Substitutions in a minibinder against an Edaphobacter N-acetyltransferase

The target is an N-acetyltransferase from Edaphobacter.

Target sequence: MTKDEMETLIKTKTRNKVRIRHLEQREGDSVAFLSYSIDDPNKMTIWHTEVPLSLQHMGIGGKLVEEAVQMAARDSSYLRIVCPFAKEHLASHPELRDRYAVQLQ

Starting binder: GPEIRPNEIDGDVDIDEDMTAEEIVQAAIDKALEIAEEYRDEPEYRNMPLSFEIEKPDGEVKEGPLRIMENGEVSEEDKEALIELAEEYLESVQ

Predicted starting complex, target first:
């Protein structure tokens, strides 16, 4: 393999991406979701939670937050919370932080 | 009823060793705007923060947030962090 071929292979293998990540629960045409990012291998940020009117009053928003917390705990990530709903949910449910041993930033 | 599940959409960003860090970040922003336009009519993708993931030759992956604000611009905090990420990448390929 020539040096030029090796350099081409390395460039191909190190392809880089822009990504959108969310957790979702879909019911028919309605979708409730929580958007997040992985800012570093050890850091997860919760940005936004949205539950459409048709899915409200079913606890889905809280379930989305709880799943995000479990994901951060499973990956041993620090959890940064920008989303106001997720902040309030964790503030009113301190047992979630303790149960999963998630470190907040 | 359906379970909560993760979902991802990604787009490749072509990076060249001859690019400056600013050019790399601009390429990531251009791809992010392309994805945002493609999915503009879907509520779960509107105003959703993106991230930019860059892989070094040794396989180490670094990632940072890339938020598109309502005015269509990327936050300055994210630009600064992504420039540092791109500079680190450029050092790794020299």
């Amino acid at each position: 393999m020539t040096k030029d071929e090796m350099e081409t292979l390395i460039k191909t293998k190190t392809r880089n991406k822009v990504r959108i990540r969310h957790l979702e629960q879909r019911e028919g045409d309605s979708v409730a979701f929580l958007s997040y990012s992985i800012d570093d291998p050890n850091k997860m940020t919760i940005w936004h939670t949205e539950v459409p009117l048709s899915l409200q009053h079913m606890g889905i928003g809280g379930k989305l937050v709880e799943e995000a917390v479990q994901m951060a705990a499973r990956d041993s990530s620090y959890l940064r919370i920008v989303c106001p709903f997720a902040k309030e949910h964790l503030a009113s449910h301190p047992e979630l932080r303790d149960r999963y041993a998630v470190q907040l930033q | 009823g359906p379970e909560i599940r993760p979902n991802e959409i990604d787009g490749d960003v072509d990076i060249d060793e001859d690019m400056t860090a600013e050019e790399i970040v601009q390429a990531a922003i251009d791809k992010a705007l392309e994805i945002a336009e493609e999915y503009r009519d879907e509520p779960e993708y509107r105003n959703m923060p993106l991230s930019f993931e860059i892989e070094k030759p040794d396989g180490e992956v670094k990632e940072g947030p890339l938020r598109i604000m309502e005015n269509g611009e990327v936050s300055e905090e994210d630009k600064e962090a992504l420039i540092e990420l791109a500079e680190e990448y450029l050092e790794s390929v020299q």

All structures and binding effects here are computed estimates, and only experiments could confirm them.

N7Q/I9S/E53N changed three binder residues whose backbones hydrogen-bonded to target H22, I20 and K17, respectively, with E53 also forming a salt bridge to target R19. Predicted binding came out far weaker than for the starting binder, which remained the working design. No reliable pose emerged. The substitutions may have disturbed the strand pairing with the target, but none could be blamed individually.

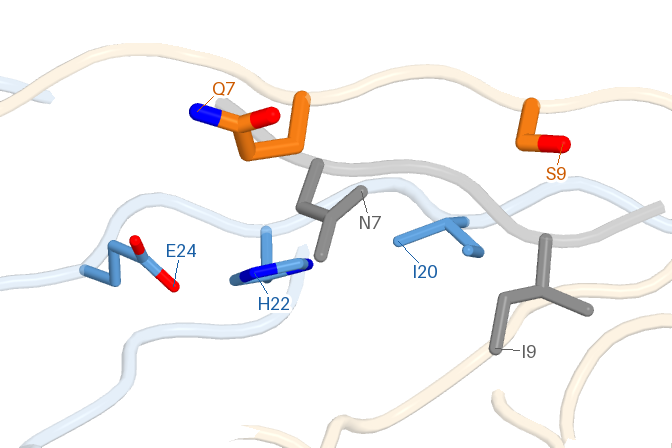
N7Q and I9S near target I20, H22 and E24, with old side chains gray, new ones orange and target residues blue. In every panel, a dashed line is a polar contact in that particular model; the text counts only contacts that most of the models share.

In P6E/D10E/G64A, P6 had rested on target L23, D10 had lain against target K17 and R19, and G64 had no consistent contact. The variant performed worse than the working design in the prediction. E6 reached target M71 as well as L23, E10 formed salt bridges with target K17 and R19, and A64 made no lasting contact. Placing a charge against hydrophobic residues at position 6 may have outweighed the new salt bridges.

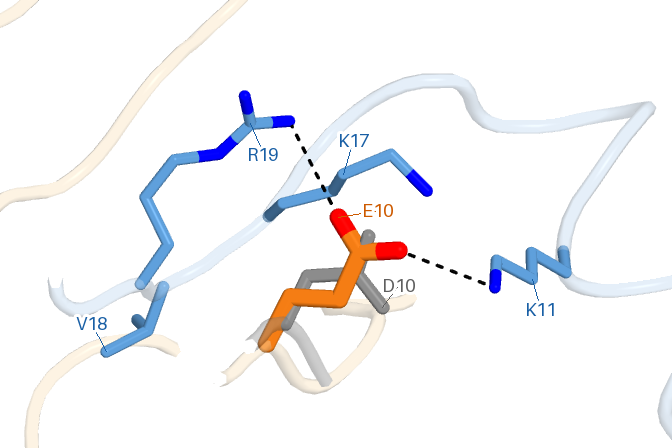
D10E beside target K11, K17, V18 and R19.

M48A shortened a loop residue that had touched target I20, H22, F33 and S35. Its predicted affinity came out ahead, and it became the working design. A48 kept only the contact with target I20, which binder I9 now touched too. Methionine may have been crowding this patch, so that removing it let the neighboring strand settle closer.

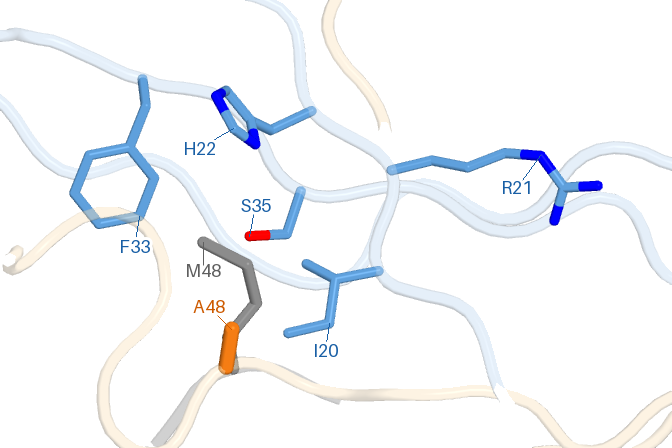
M48A with target I20, R21, H22, F33 and S35.

E53D/E63K altered two acids: E53 had a salt bridge to target R19, while E63 had one to target R21 and touched target I38. The pair was predicted to be neutral for binding and was not kept. D53 paired with both arginines. K63 gained contact with target D39 and a backbone hydrogen bond to target D40, but put a positive charge near target R21. Gains and repulsion plausibly canceled.

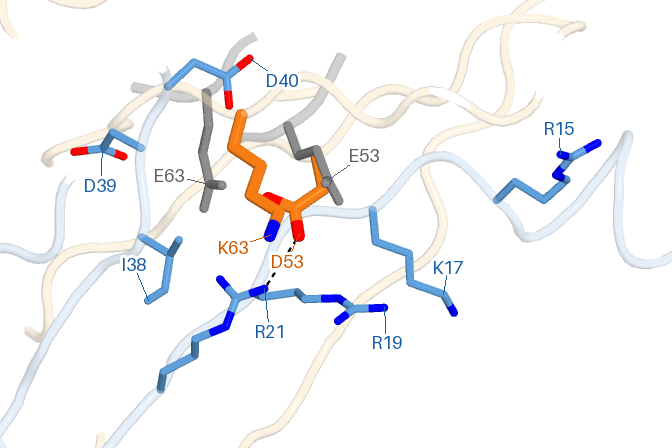
E53D and E63K among target R15, K17, R19, R21, I38, D39 and D40.

G11V/E17A replaced a glycine that was backbone-bonded to target V18 and a loop glutamate with no regular target contact. If tested, it would be expected to fall far behind the working design. The binder could not be placed with confidence. A branched side chain might fit poorly at position 11, though an effect of E17A could not be excluded.

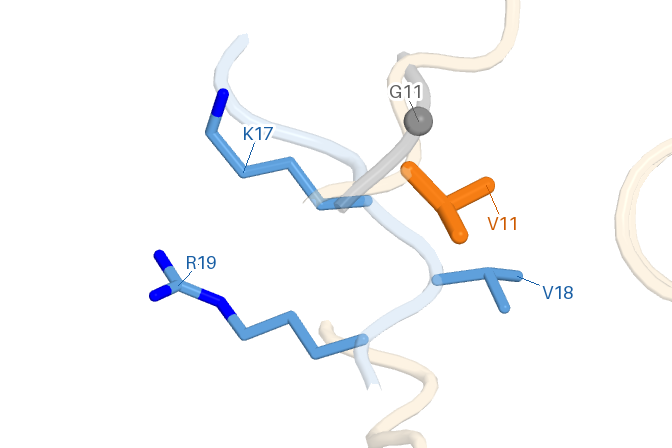
G11V overlaid on the earlier design's pose, near target K17, V18 and R19.

I35V/F52S shrank two hydrophobic residues, I35 in the helix against target V18 and F52 in the second strand against target K17. Modelled binding came out far weaker than for the working design, and there was no dependable pose to inspect. Serine in place of phenylalanine removes much nonpolar bulk and may have undermined the binder's own fold, with the smaller valine possibly contributing.

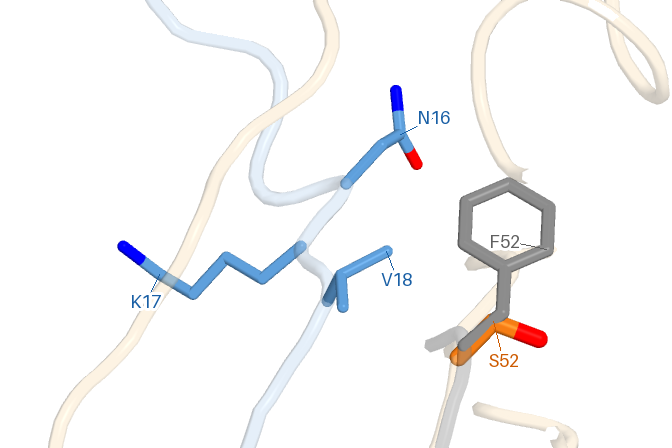
F52S overlaid on the earlier design's pose, near target N16, K17 and V18.

In V13I/A48E, V13 had been backbone-bonded to target N16 and had touched both N16 and K17, while A48 had touched target I20. This variant was computed to perform worse than the working design. I13 lost target K17. E48 touched target F33 and hydrogen-bonded to target S35, but neither it nor binder I9 reached target I20 any longer. That fit the idea that position 48 prefers a small side chain, although V13I may have shared the cost.

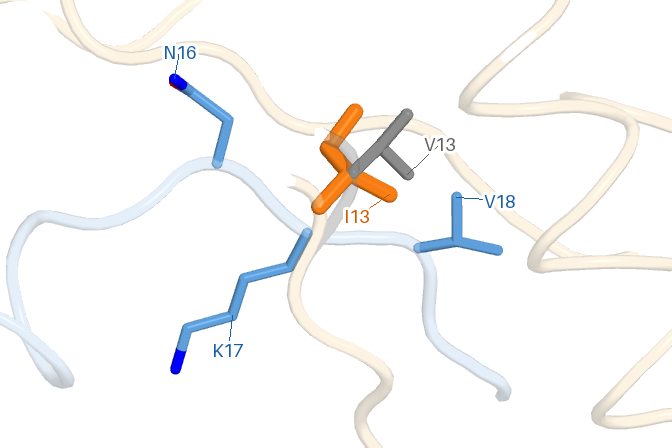
V13I next to target N16, K17 and V18.

G11L/D16W/V61K changed the glycine paired with target V18, plus two residues without persistent target contacts. Its predicted affinity came out even with the working design, which was retained. L11 kept the backbone bond, W16 lay against target L9, I10 and K11, and K61 stayed out of the interface. Binder D12 and E55 lost salt bridges to target K17 and R15, perhaps offsetting the added surface. Glycine was evidently not essential at position 11, so size alone could not explain the G11V/E17A result.

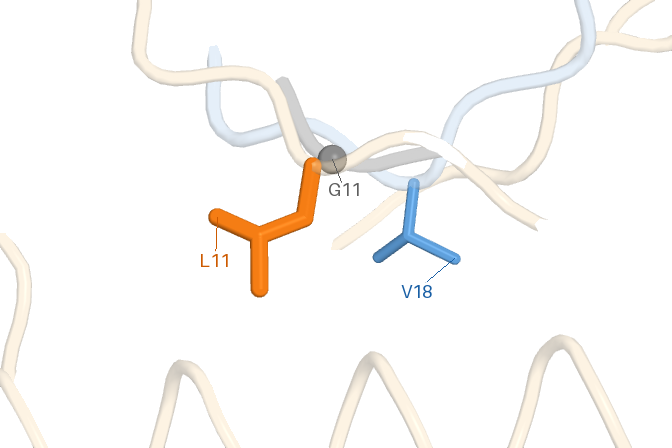
G11L beside target V18.

I4L/I15L swapped two isoleucines for their isomer. I4 had sat against target Q25 and the helix residues K63, L64 and E67, and I15 against target N16. The pair was predicted to be strongly detrimental to binding. Both leucines kept the same partners, and although binder I9 lost target I20, the contacts did not explain so large a drop.

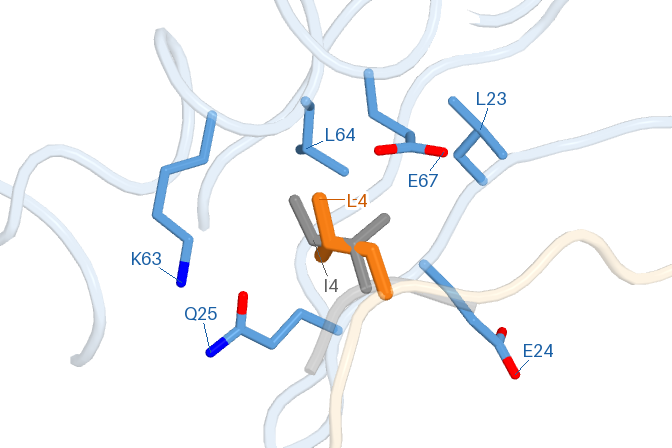
I4L among target L23, E24, Q25, K63, L64 and E67.

In E8S/I9Y, E8 had formed a salt bridge with target R19 and touched target R21, while I9 had met target I20 through both backbone and side chain. In a test, this design would be expected to finish level with the working design, and it was not adopted. S8 hydrogen-bonded to target R19, Y9 kept only the backbone bond, and binder I35 picked up target I20. Preserved strand pairing probably helped the interface absorb the changes.

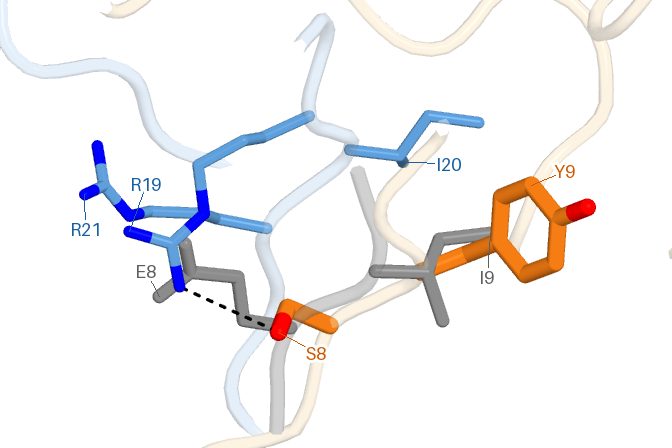
E8S and I9Y along target R19, I20 and R21.

D10E alone lengthened an acid that had touched target K17 and R19, with a salt bridge to K17. Computed binding came out about equal to the working design, so D10 stayed. E10 formed salt bridges with both residues, to no apparent benefit. This suggested that P6E or G64A had caused the earlier decline of P6E/D10E/G64A.

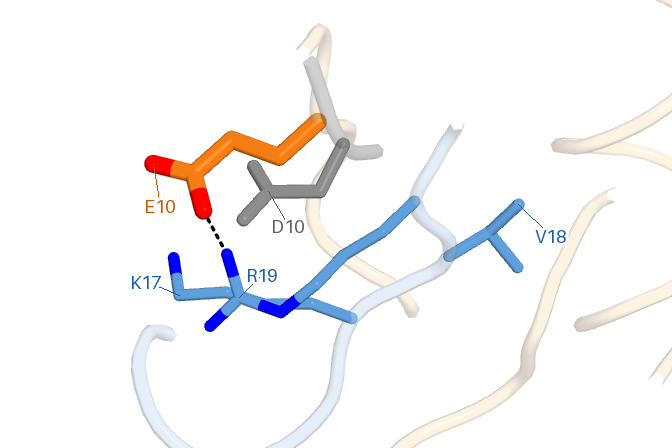
D10E with target K17, V18 and R19.

I35L/P65T changed the helix residue against target V18 and a third-strand proline against target W47. The variant was predicted to perform better and became the working design, with M48A still in place. L35 still touched target V18. T65 kept target W47 and added hydrogen bonds to target S37 and D39. Threonine offers a hydroxyl and a backbone NH that proline lacks, which likely suited this polar edge, though the two substitutions were never separated.

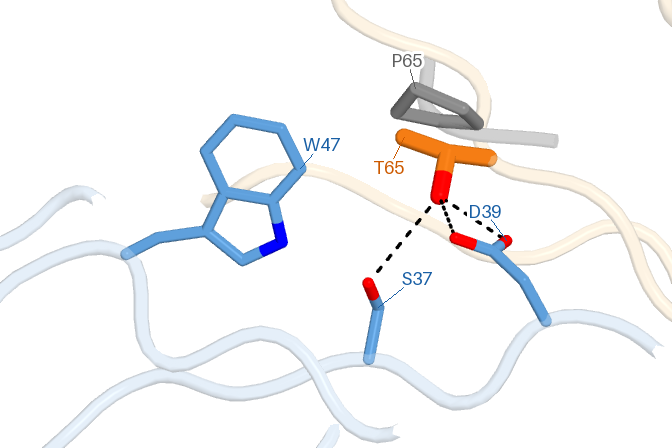
P65T near target S37, D39 and W47.

E44Q removed the charge from a residue that had touched target H22 and F33 and sat between target R26, a salt-bridge partner, and the like-charged target E24. Its modelled affinity came out even with the working design, and E44 was kept. Q44 retained both ring contacts. Losing an attraction and a repulsion together probably left little net change.

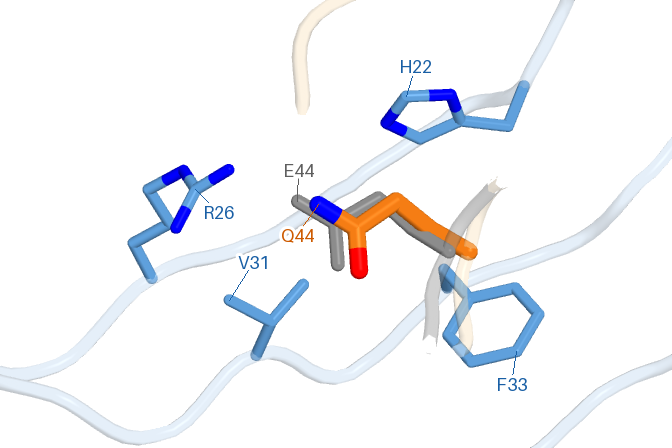
E44Q with target H22, R26, V31 and F33.

I4V trimmed the side chain lying against target Q25, K63, L64 and E67. The substitution was neutral for predicted binding and was not carried forward. V4 lost target Q25 but held the three helix residues, suggesting that the helix contact mattered more and that a smaller beta-branched residue could supply it.

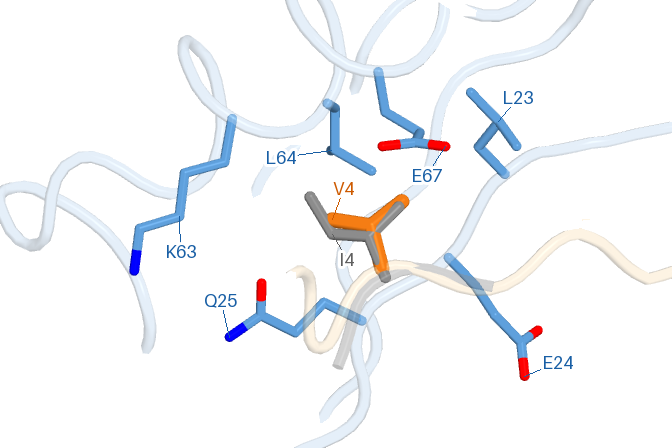
I4V among target L23, E24, Q25, K63, L64 and E67.

In N7R/Y39T/S51E, N7 had paired with the backbone of target H22 and touched H22 and E24, and Y39 had no stable contact. S51 had paired with the backbone of target R19 and hydrogen-bonded to target R21. If tested, this variant should come out ahead according to the prediction, and it became the working design. R7 added a salt bridge to target E24, while T39 only grazed target I20. E51 formed salt bridges with target R19 and R21, touched target S37 and hydrogen-bonded to the backbone of target I38, as binder E8 gave up its salt bridges to those arginines. Better charge matching was the likely reason, though no single substitution could be credited.

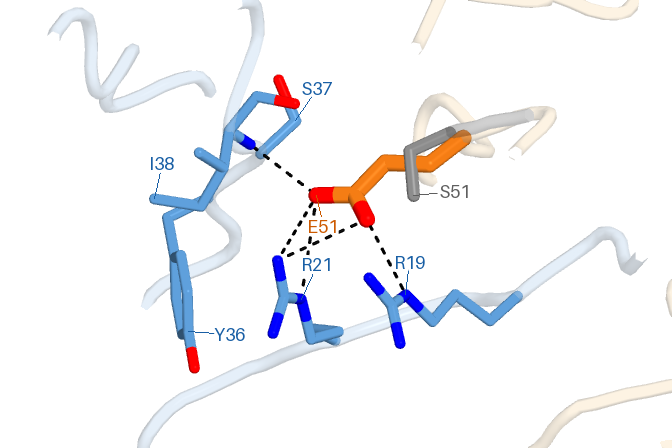
S51E among target R19, R21, Y36, S37 and I38.

R7H replaced the arginine that lay along target H22 and formed a salt bridge with target E24. Predicted binding came out weaker than for the working design, so R7 stayed. H7 kept the backbone pairing but offered target E24 only a hydrogen bond. Histidine is shorter and mostly uncharged at neutral pH, so the result pointed to the value of a positive charge here.

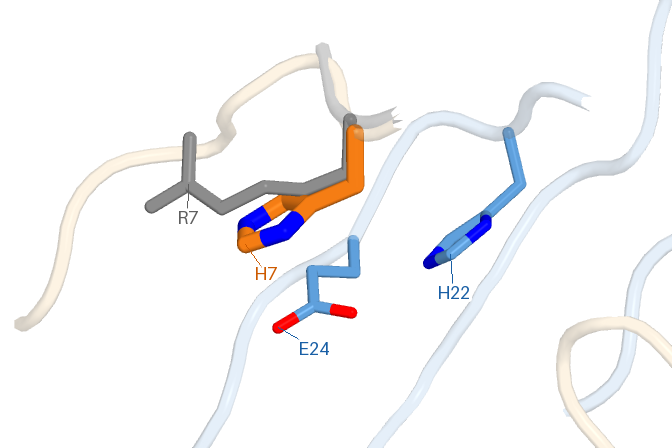
R7H beside target H22 and E24.

In E17D/E44Y/E51W, E17 had no sustained target contact, E44 had a salt bridge to target R26, and E51 had salt bridges to target R19 and R21. The variant was predicted to perform far worse than the working design. D17 remained out of contact, Y44 lay against target H22, V31 and F33, and W51 spread over target R19, I20, Y36 and S37. The salt bridges at both positions were gone, as was the one from binder E63 to target R19. Since removing the charge at 44 had been tolerated, bulky tryptophan displacing the acid at 51 was the leading suspect, although tyrosine's size or E17D could also have mattered.

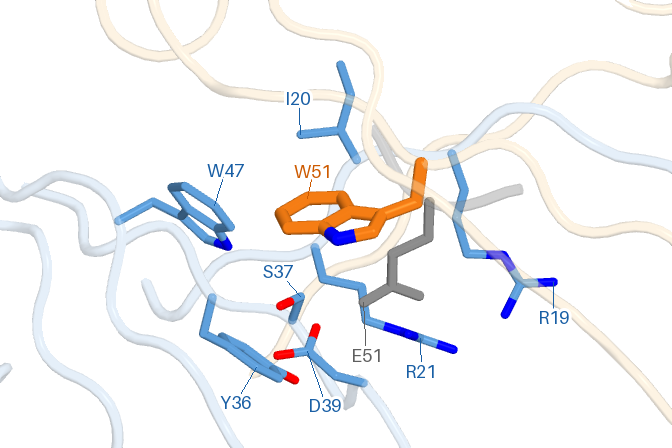
E51W among target R19, I20, R21, Y36, S37, D39 and W47.

The best design overall carried N7R/I35L/Y39T/M48A/S51E/P65T. It had a confidently modelled interface and was predicted to bind far better than the starting binder.

Final binder: GPEIRPREIDGDVDIDEDMTAEEIVQAAIDKALELAEETRDEPEYRNAPLEFEIEKPDGEVKEGTLRIMENGEVSEEDKEALIELAEEYLESVQ

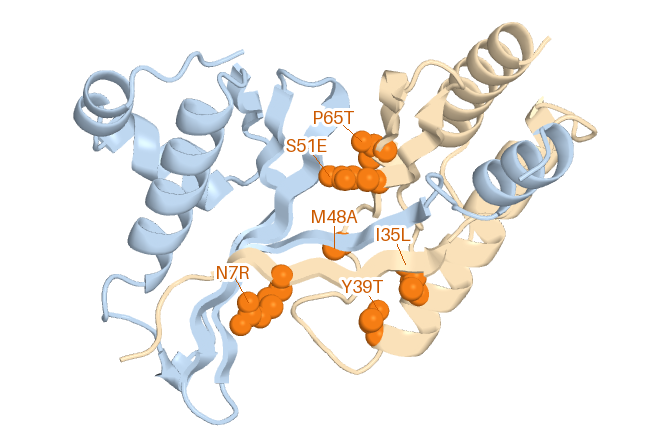
The whole final complex, with the target pale blue, the binder pale orange and side chains that differ from the start shown as orange spheres.

Overall, the predictions favored a binder that paired its backbone with the target's N16 to E24 stretch, through binder positions 5, 7, 9, 11 and 13 in and just beyond the first strand, and 51, 53 and 55 in the second. They favored matched charges on that framework: arginine at 7 facing target E24, and acids at 51 and 53 facing target R19 and R21. They also favored a small residue at 48, isoleucine or valine at 4 against the target helix, and leucine at 35 against target V18 together with threonine at 65 near target S37 and D39. Positions 8, 10 and 44 tolerated modest changes.

The changes to avoid, mostly inferred from combined substitutions, were long side chains at 48, histidine at 7, a bulky aromatic at 51, a charge at 6 and loss of hydrophobic bulk at 52. The combinations N7Q/I9S/E53N, G11V/E17A and I4L/I15L were also strongly disfavored. Extra contacts alone did not reliably improve predicted binding.